Side-chain swaps in a minibinder against a LytR/AlgR family response regulator

The target is a LytR/AlgR family response regulator transcription factor from Flavobacterium gyeonganense.

Target sequence: MRKIFIKDGEKRYFIQLDEIYLIESLENYTRLFFQGTKALQRRSLRQWEEMLDQTIFFRINRTEIINIHYIQELNRTSAGKLEVKLKTGELLEVSNRQAVKLKNINRI

Starting minibinder sequence: SREERRRRLIARLLTARFNYLFDRFRESLAAYRASGGDPAIMERTADIFDELQATFMILQNRGAASPRVERKYDQAQNKVIAEFIAKQ

Here is the predicted structure of the unmutated complex.
Amino acid sequence: MRKIFIKDGEKRYFIQLDEIYLIESLENYTRLFFQGTKALQRRSLRQWEEMLDQTIFFRINRTEIINIHYIQELNRTSAGKLEVKLKTGELLEVSNRQAVKLKNINRI
Amino acid sequence: SREERRRRLIARLLTARFNYLFDRFRESLAAYRASGGDPAIMERTADIFDELQATFMILQNRGAASPRVERKYDQAQNKVIAEFIAKQ
Repeated sequence: MRKIFIKDGEKRYFIQLDEIYLIESLENYTRLFFQGTKALQRRSLRQWEEMLDQTIFFRINRTEIINIHYIQELNRTSAGKLEVKLKTGELLEVSNRQAVKLKNINRI
Repeated sequence: SREERRRRLIARLLTARFNYLFDRFRESLAAYRASGGDPAIMERTADIFDELQATFMILQNRGAASPRVERKYDQAQNKVIAEFIAKQ
């Protein structure tokens, strides 16, 4: 599966799946981040997890899924939390539960 | 095992849903063409394809998309590109 059909309001188009770097929960919608832009989708993060390879599209907390190929840095904060910096500039906190899983994937 | 039987059942149900949506997609696309390009039918056809895509992605992610399912999906995707995206 290399491209995904996007419906956003009246717009209909395809994007490459690997262009999506962040999926954010926003009330009753999710917001896909790709190519410096965003699209609202009527899907939950759980639905995205069912549709996507979770070893690439990894849920980092209650509200966010990231594409691990866009990870620039993994750091510990002074409070001991795991933090992800994406190549696209986002700085995101990883929940303690998900931090364990993420380290296993990146351990390679 | 009980787990393996459950996985096979879910895969069969998803495949049945995929085939249902594929048939609905083809019918809606035919209606769209017969109407001379009615925008409401185009929207309905795109909505069906979105559900077909989601179902296909779940089957693929589970390793349960048969070659026939993959060919059907490829046909549907090509139709969406040709009829709704590439037409200028």

All structures described here, and all gains, losses and neutral effects, are computed estimates rather than measurements.

The first mutant carries Q53L and N61Y, both in the binder's second helix. It is predicted to bind less tightly than the starting design, which remains the reference. Leu53 still lies against the target's Ile4 and Phe5, but lacks the contact of Gln53 with Met1 and its hydrogen bond to the Phe5 backbone. Tyr61 rests on the target's Leu52 and Asp53, giving up the hydrogen bonds of Asn61 to the Glu50 and Leu52 backbone. Losing these amides probably costs more than the new packing returns, though either swap could be responsible.

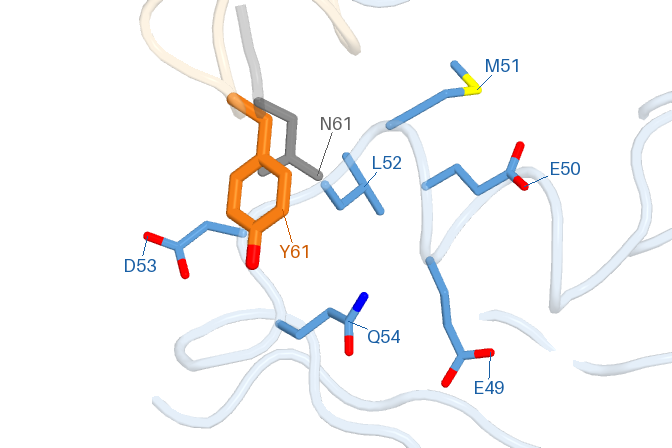
The N61Y swap beside target residues Glu49 to Gln54, with the old side chain gray, the new one orange and the target's residues blue. Only one of the repeated predictions is pictured each time, with dashes for its possible hydrogen bonds; a bond that most other predictions lack is treated as absent in the text.

The mutant combining A54L and N61D shows far poorer predicted binding. In the reference, both positions touch the target's helical Met51, but the mutant cannot be placed with confidence, so its contacts are unknown. Leucine may crowd the space that alanine occupies, or aspartate, unable to donate a side-chain hydrogen bond, may be repelled by backbone carbonyls.

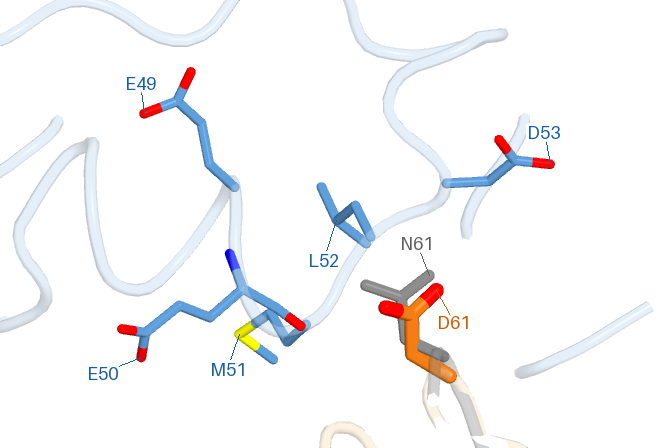
The N61D swap with target residues Glu49 to Asp53.

For F56A, the prediction is parity in affinity. Phe56, in the second helix, leans on the target's Met1, whereas alanine makes no lasting contact. Elsewhere, the binder's Glu43 gains salt bridges to Lys7 and Arg12, and its Ile85 reaches Tyr13. The ring appears dispensable, although these gains could mask a cost. The reference stands.

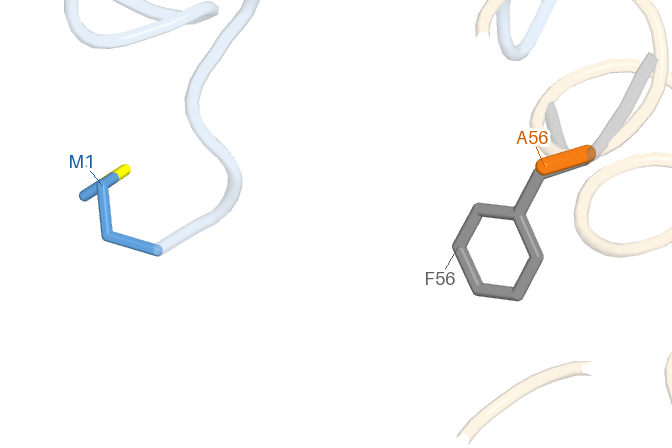
The F56A swap with the target's Met1.

The Q77T swap, in the third helix, leaves the modelled stability of the complex about the same and is not retained. Threonine touches the target's strand residue Phe14 just as glutamine does, and the binder's Glu43 again pairs with Lys7. The contact with Phe14 seems not to require a long side chain.

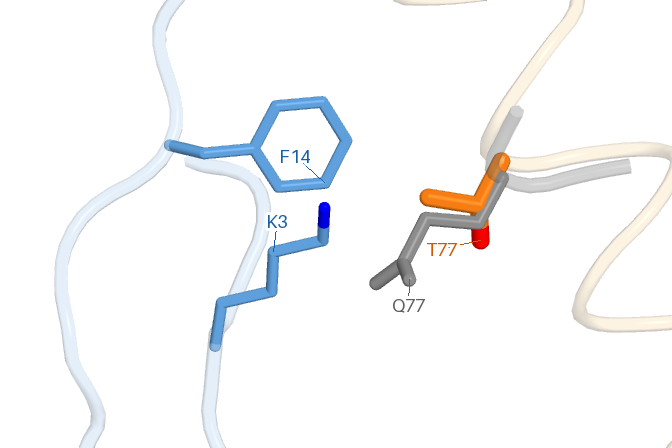
The Q77T swap with the target's Lys3 and Phe14.

After D50L, the binder is expected to gain affinity over the reference. Asp50, in the second helix, forms a salt bridge with the target's loop residue Arg43 and a backbone hydrogen bond to it. Leucine keeps the hydrogen bond and settles against the target's Phe5 and Lys7. The binder's Glu51 takes over the salt bridge, while its Glu43 pairs with Lys7 and Arg12. A carboxylate is costly to shield from water, so a less polar residue may suit this spot beside an aromatic ring. This mutant becomes the reference.

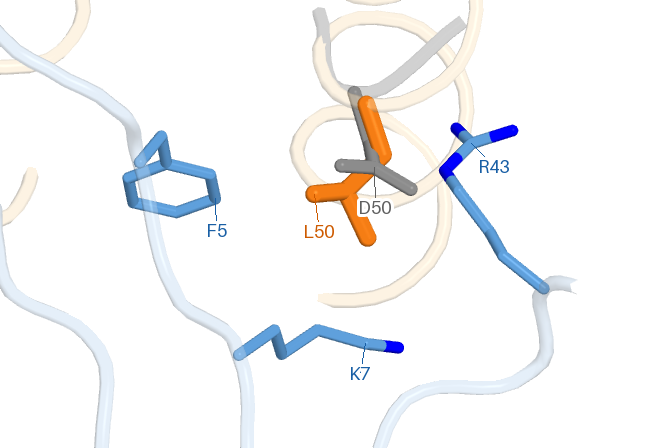
The D50L swap with the target's Phe5, Lys7 and Arg43.

With E51Q and Q53A together, the complex is predicted to be much less tightly bound than that of the reference. Neither new residue holds a contact with the target. Position 51 loses its salt bridge to Arg43, and position 53 loses both its packing with Met1, Ile4 and Phe5 and its hydrogen bond to the strand backbone. Alanine is too short to replace these interactions, but this mutant alone cannot apportion the loss.

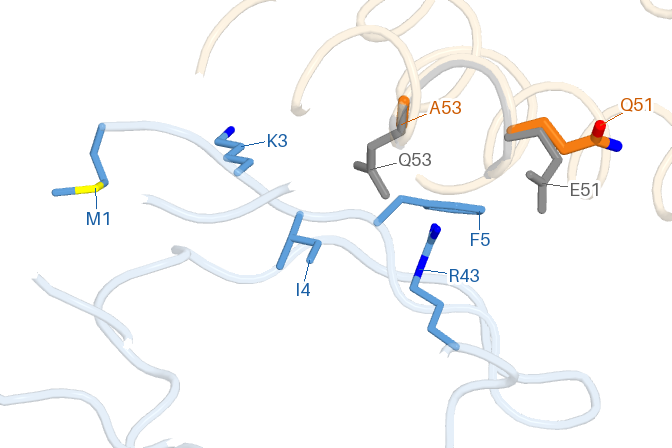
The Q53A and E51Q swaps with the target's Met1, Lys3, Ile4, Phe5 and Arg43.

The I81Y mutant shows essentially unchanged predicted binding and is set aside. Isoleucine and tyrosine at this third-helix position both meet the target's Phe14. The binder's Ile85 gains contact with Tyr13, while its Met42 leaves Arg12. There is apparently room for a ring, with no clear benefit in this setting.

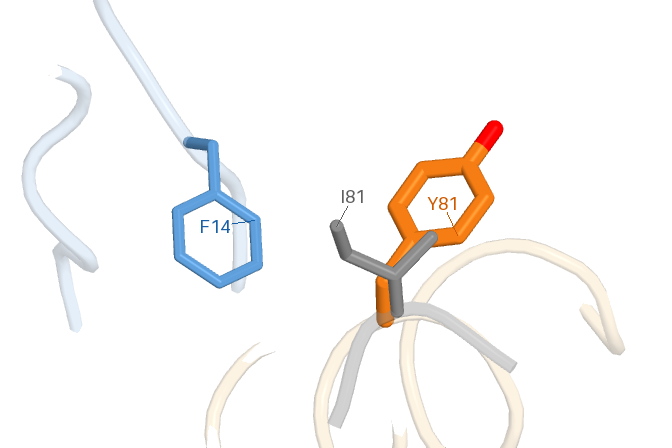
The I81Y swap with the target's Phe14.

Pairing E43F with F56L in the second helix gives a computed affinity on a par with the reference, which is kept. The binder's Phe43 lies along the target's Lys7, replacing the salt bridges of Glu43 to Lys7 and Arg12, and Leu56 still touches Met1. The binder's Gln53 and Gln60 lose contact with Met1, and its Asn61 with Met51. The salt bridges seem replaceable, perhaps because a ring can use the hydrocarbon stem of lysine.

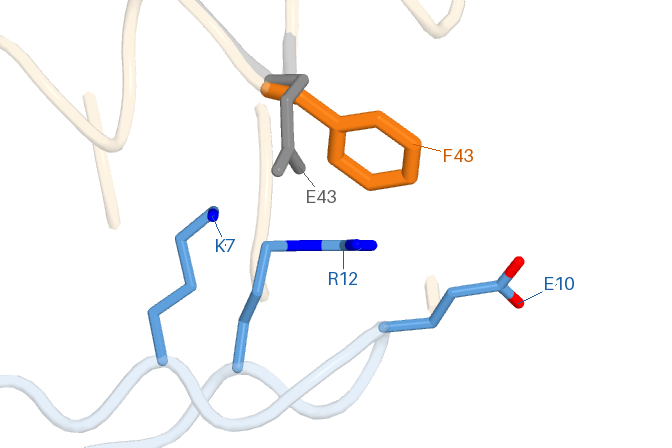
The E43F swap with the target's Lys7, Glu10 and Arg12.

The outcome of L50T is a complex of about the same predicted stability, so leucine stays. Threonine preserves the backbone hydrogen bond to the target's Arg43 but no longer packs with Phe5 and Lys7. The binder's Ala46 now touches Lys7 and its Gln60 hydrogen-bonds to Arg2, while Gln53, Phe56 and Met57 withdraw from the target's Met1. The earlier gain may therefore owe more to removing aspartate than to the packing of leucine.

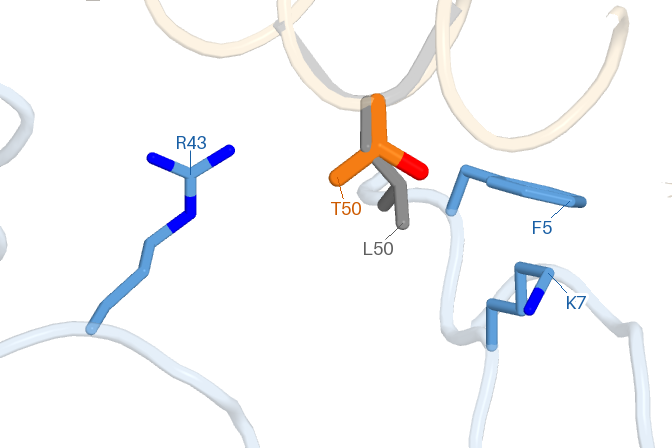
The L50T swap with the target's Phe5, Lys7 and Arg43.

After A54K and I58F, the binder is expected to lose affinity relative to the reference. Phe58 touches the same target residues as isoleucine, Glu50 and Met51. Lys54 keeps the contact with Met51 but extends to the target's Arg43, bringing positive charges together. The salt bridge from the binder's Glu51 to that arginine disappears, as do the hydrogen bond from Gln60 to the Met1 backbone and the contact of Ile85 with Arg12. Repulsion is a plausible cause, although the bulkier ring may contribute.

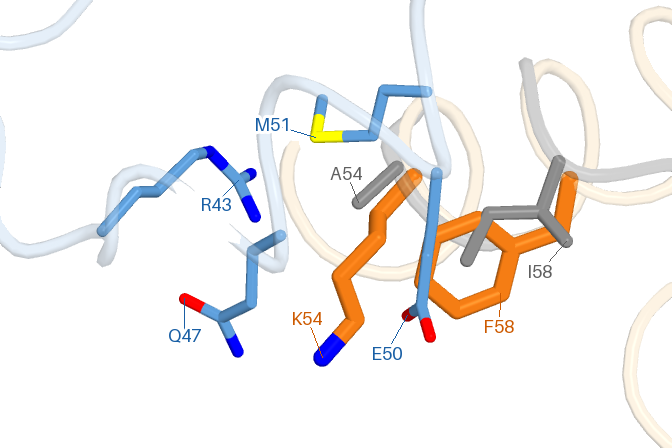
The A54K and I58F swaps with the target's Arg43, Gln47, Glu50 and Met51.

The mutant bearing F49Y and I85W is predicted to hold the target less tightly than the reference does. Tyr49, in the second helix, retains the contacts of phenylalanine with the target's Phe5 and Phe14. In the third helix, Ile85 sits against Arg12 and Phe14, whereas tryptophan only grazes Arg12. Several binder residues also leave the target's Met1, while Gln60 gains a hydrogen bond to Arg2. The indole may fit poorly, or the added hydroxyl may be unwelcome among aromatic rings.

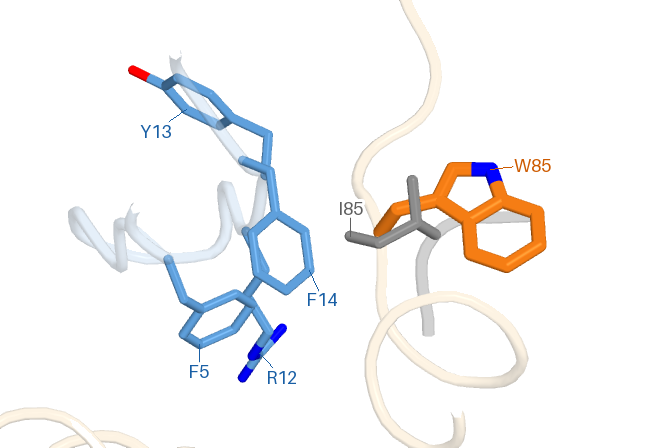
The I85W swap with the target's Phe5, Arg12, Tyr13 and Phe14.

The Q77L and Q88E double mutant shows much the same modelled binding, and neither swap is kept. Leu77 maintains the contact with the target's Phe14, again suggesting a permissive position. The terminal Gln88 only brushes the target's Arg12, and glutamate forms no stable pair with it despite the opposite charge. Smaller rearrangements around the binder's Met42, Ala46 and Phe49 have no evident net effect.

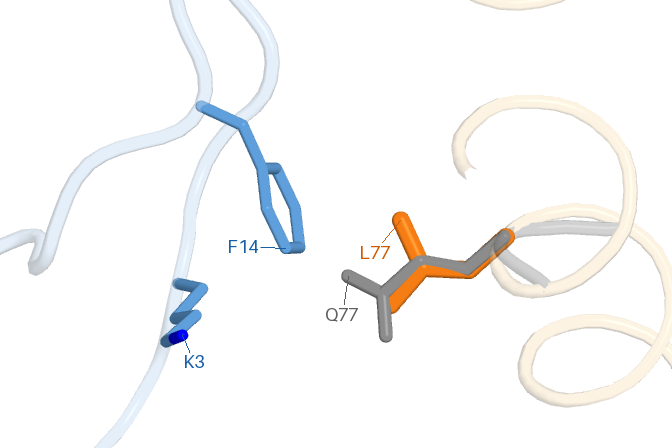
The Q77L swap with the target's Lys3 and Phe14.

Combining Y73F and I81Y in the third helix yields a predicted gain in affinity, and both swaps enter the reference. Phe73 touches the target's Met1 as tyrosine did, Tyr81 keeps the contact with Phe14, and the binder's Phe49 moves off Phe14. These contacts do not explain the gain. Since I81Y alone is neutral, the benefit presumably comes from Y73F or from the pair. Removing a hydroxyl may suit the nonpolar side chain of methionine.

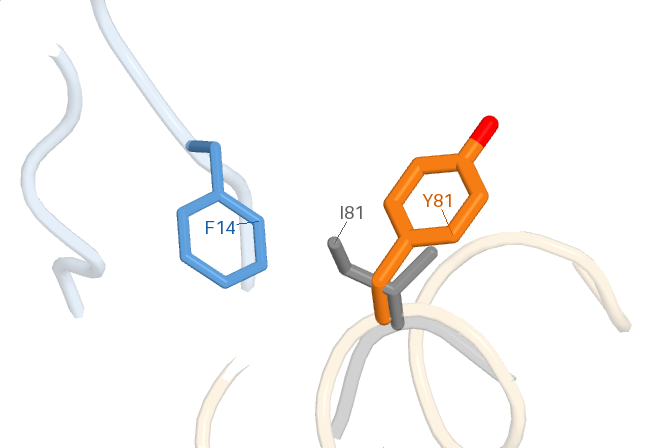
The I81Y swap with the target's Phe14.

The Q53K swap is predicted to destabilize the complex severely. Gln53 nestles among the target's Met1, Ile4 and Phe5 and hydrogen-bonds to the Phe5 backbone; with lysine, no reliable binding arrangement emerges. A charge probably fits badly in these nonpolar surroundings. This swap isolates the position and agrees with the losses in the mutants containing Leu53 or Ala53, which also lack the amide.

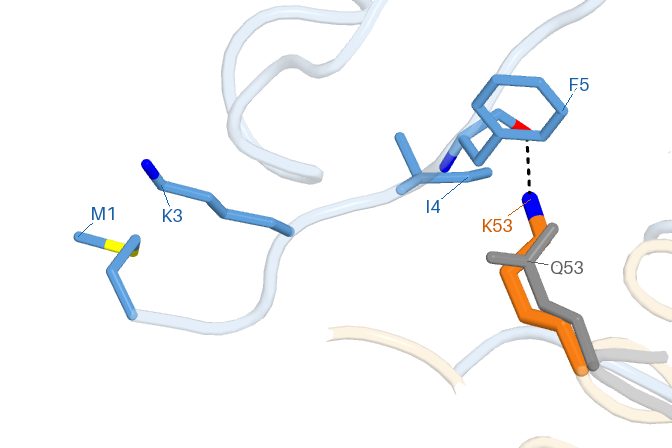
The Q53K swap with the target's Met1, Lys3, Ile4 and Phe5.

After M42Y and L50Q, both in the second helix, a loss in affinity is expected. Tyr42 lies against the target's Arg12 as methionine does, and Gln50 reproduces the contacts of leucine with Phe5, Lys7 and Arg43. The binder's Phe49 even regains Phe14, so the contacts offer no explanation. Glutamine, like aspartate, may be too polar at position 50, but the tyrosine could equally be at fault.

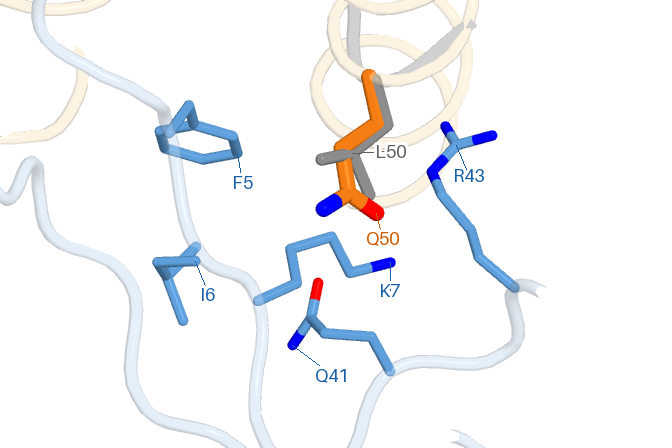
The L50Q swap with the target's Phe5, Ile6, Lys7, Gln41 and Arg43.

The complex with the Q88D mutant is predicted to be about as tight as that with the reference, which is unchanged. The faint contact of glutamine with the target's Arg12 is lost, and aspartate finds no steady partner. As with glutamate, an acid at the end of the chain seems to add nothing.

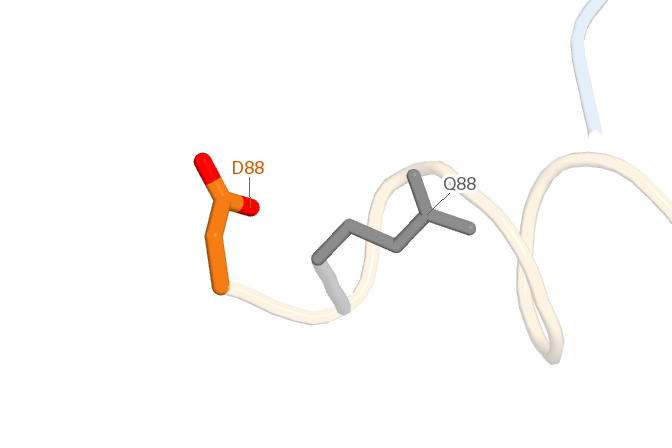
The Q88D swap, with the old binder laid onto the new pose and no target residue close enough to be drawn.

The E51V mutant shows no appreciable change in predicted binding and is not adopted. Valine gives up the salt bridge to the target's Arg43, and the binder's Leu50 loses its backbone hydrogen bond to the same residue, while Gln77 picks up Lys3. These links to Arg43 thus appear dispensable, which suggests that Q53A drives the large loss in its earlier pairing with E51Q.

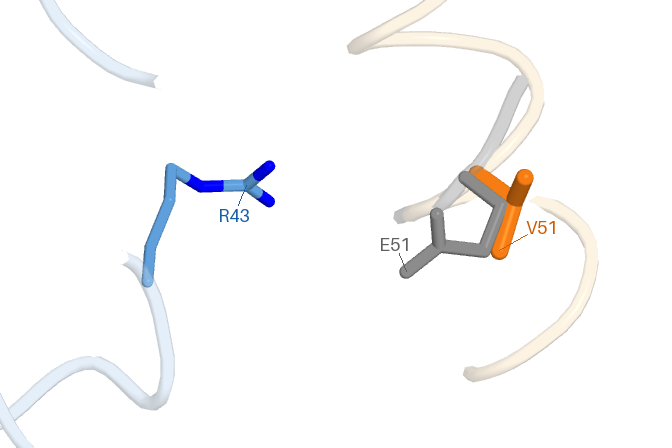
The E51V swap with the target's Arg43.

The best design overall carries D50L, Y73F and I81Y. It has a confidently modelled interface and is predicted to bind better than the starting design.

Final sequence: SREERRRRLIARLLTARFNYLFDRFRESLAAYRASGGDPAIMERTADIFLELQATFMILQNRGAASPRVERKFDQAQNKVYAEFIAKQ

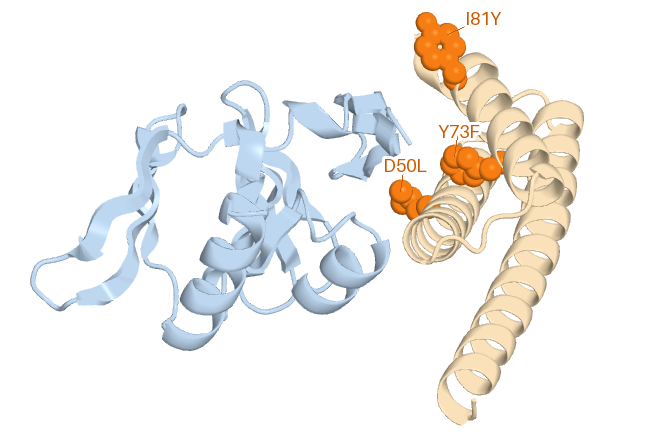
The whole final complex, with the target pale blue, the binder pale orange and the side chains that differ from the start as orange spheres.

The predictions favor a binder that covers the target's Met1, Ile4, Phe5, Phe14 and Met51 with largely nonpolar side chains and meets its exposed backbone with amides. The clearest requirement is glutamine at binder position 53, hydrogen-bonded to the Phe5 backbone. Asn61, bonded to the backbone of Glu50 and Leu52, and a small Ala54 against Met51 also seem worth keeping, although each is changed only alongside another swap. Leucine or threonine is preferred to aspartate at position 50, and Phe73 with Tyr81 is the favored pairing against Met1 and Phe14.

Binder positions 43, 51, 56, 77 and 88 tolerate the swaps that prove neutral here, and the salt bridges made by Glu43 and Glu51 appear optional. The predictions argue most firmly against lysine at position 53. More tentatively, since the evidence comes from double mutants, they disfavor losing the amide at 53 or 61 to other residues, placing bulk at 54 or a positive charge near the target's Arg43, and combining Tyr49 with Trp85 or Tyr42 with Gln50.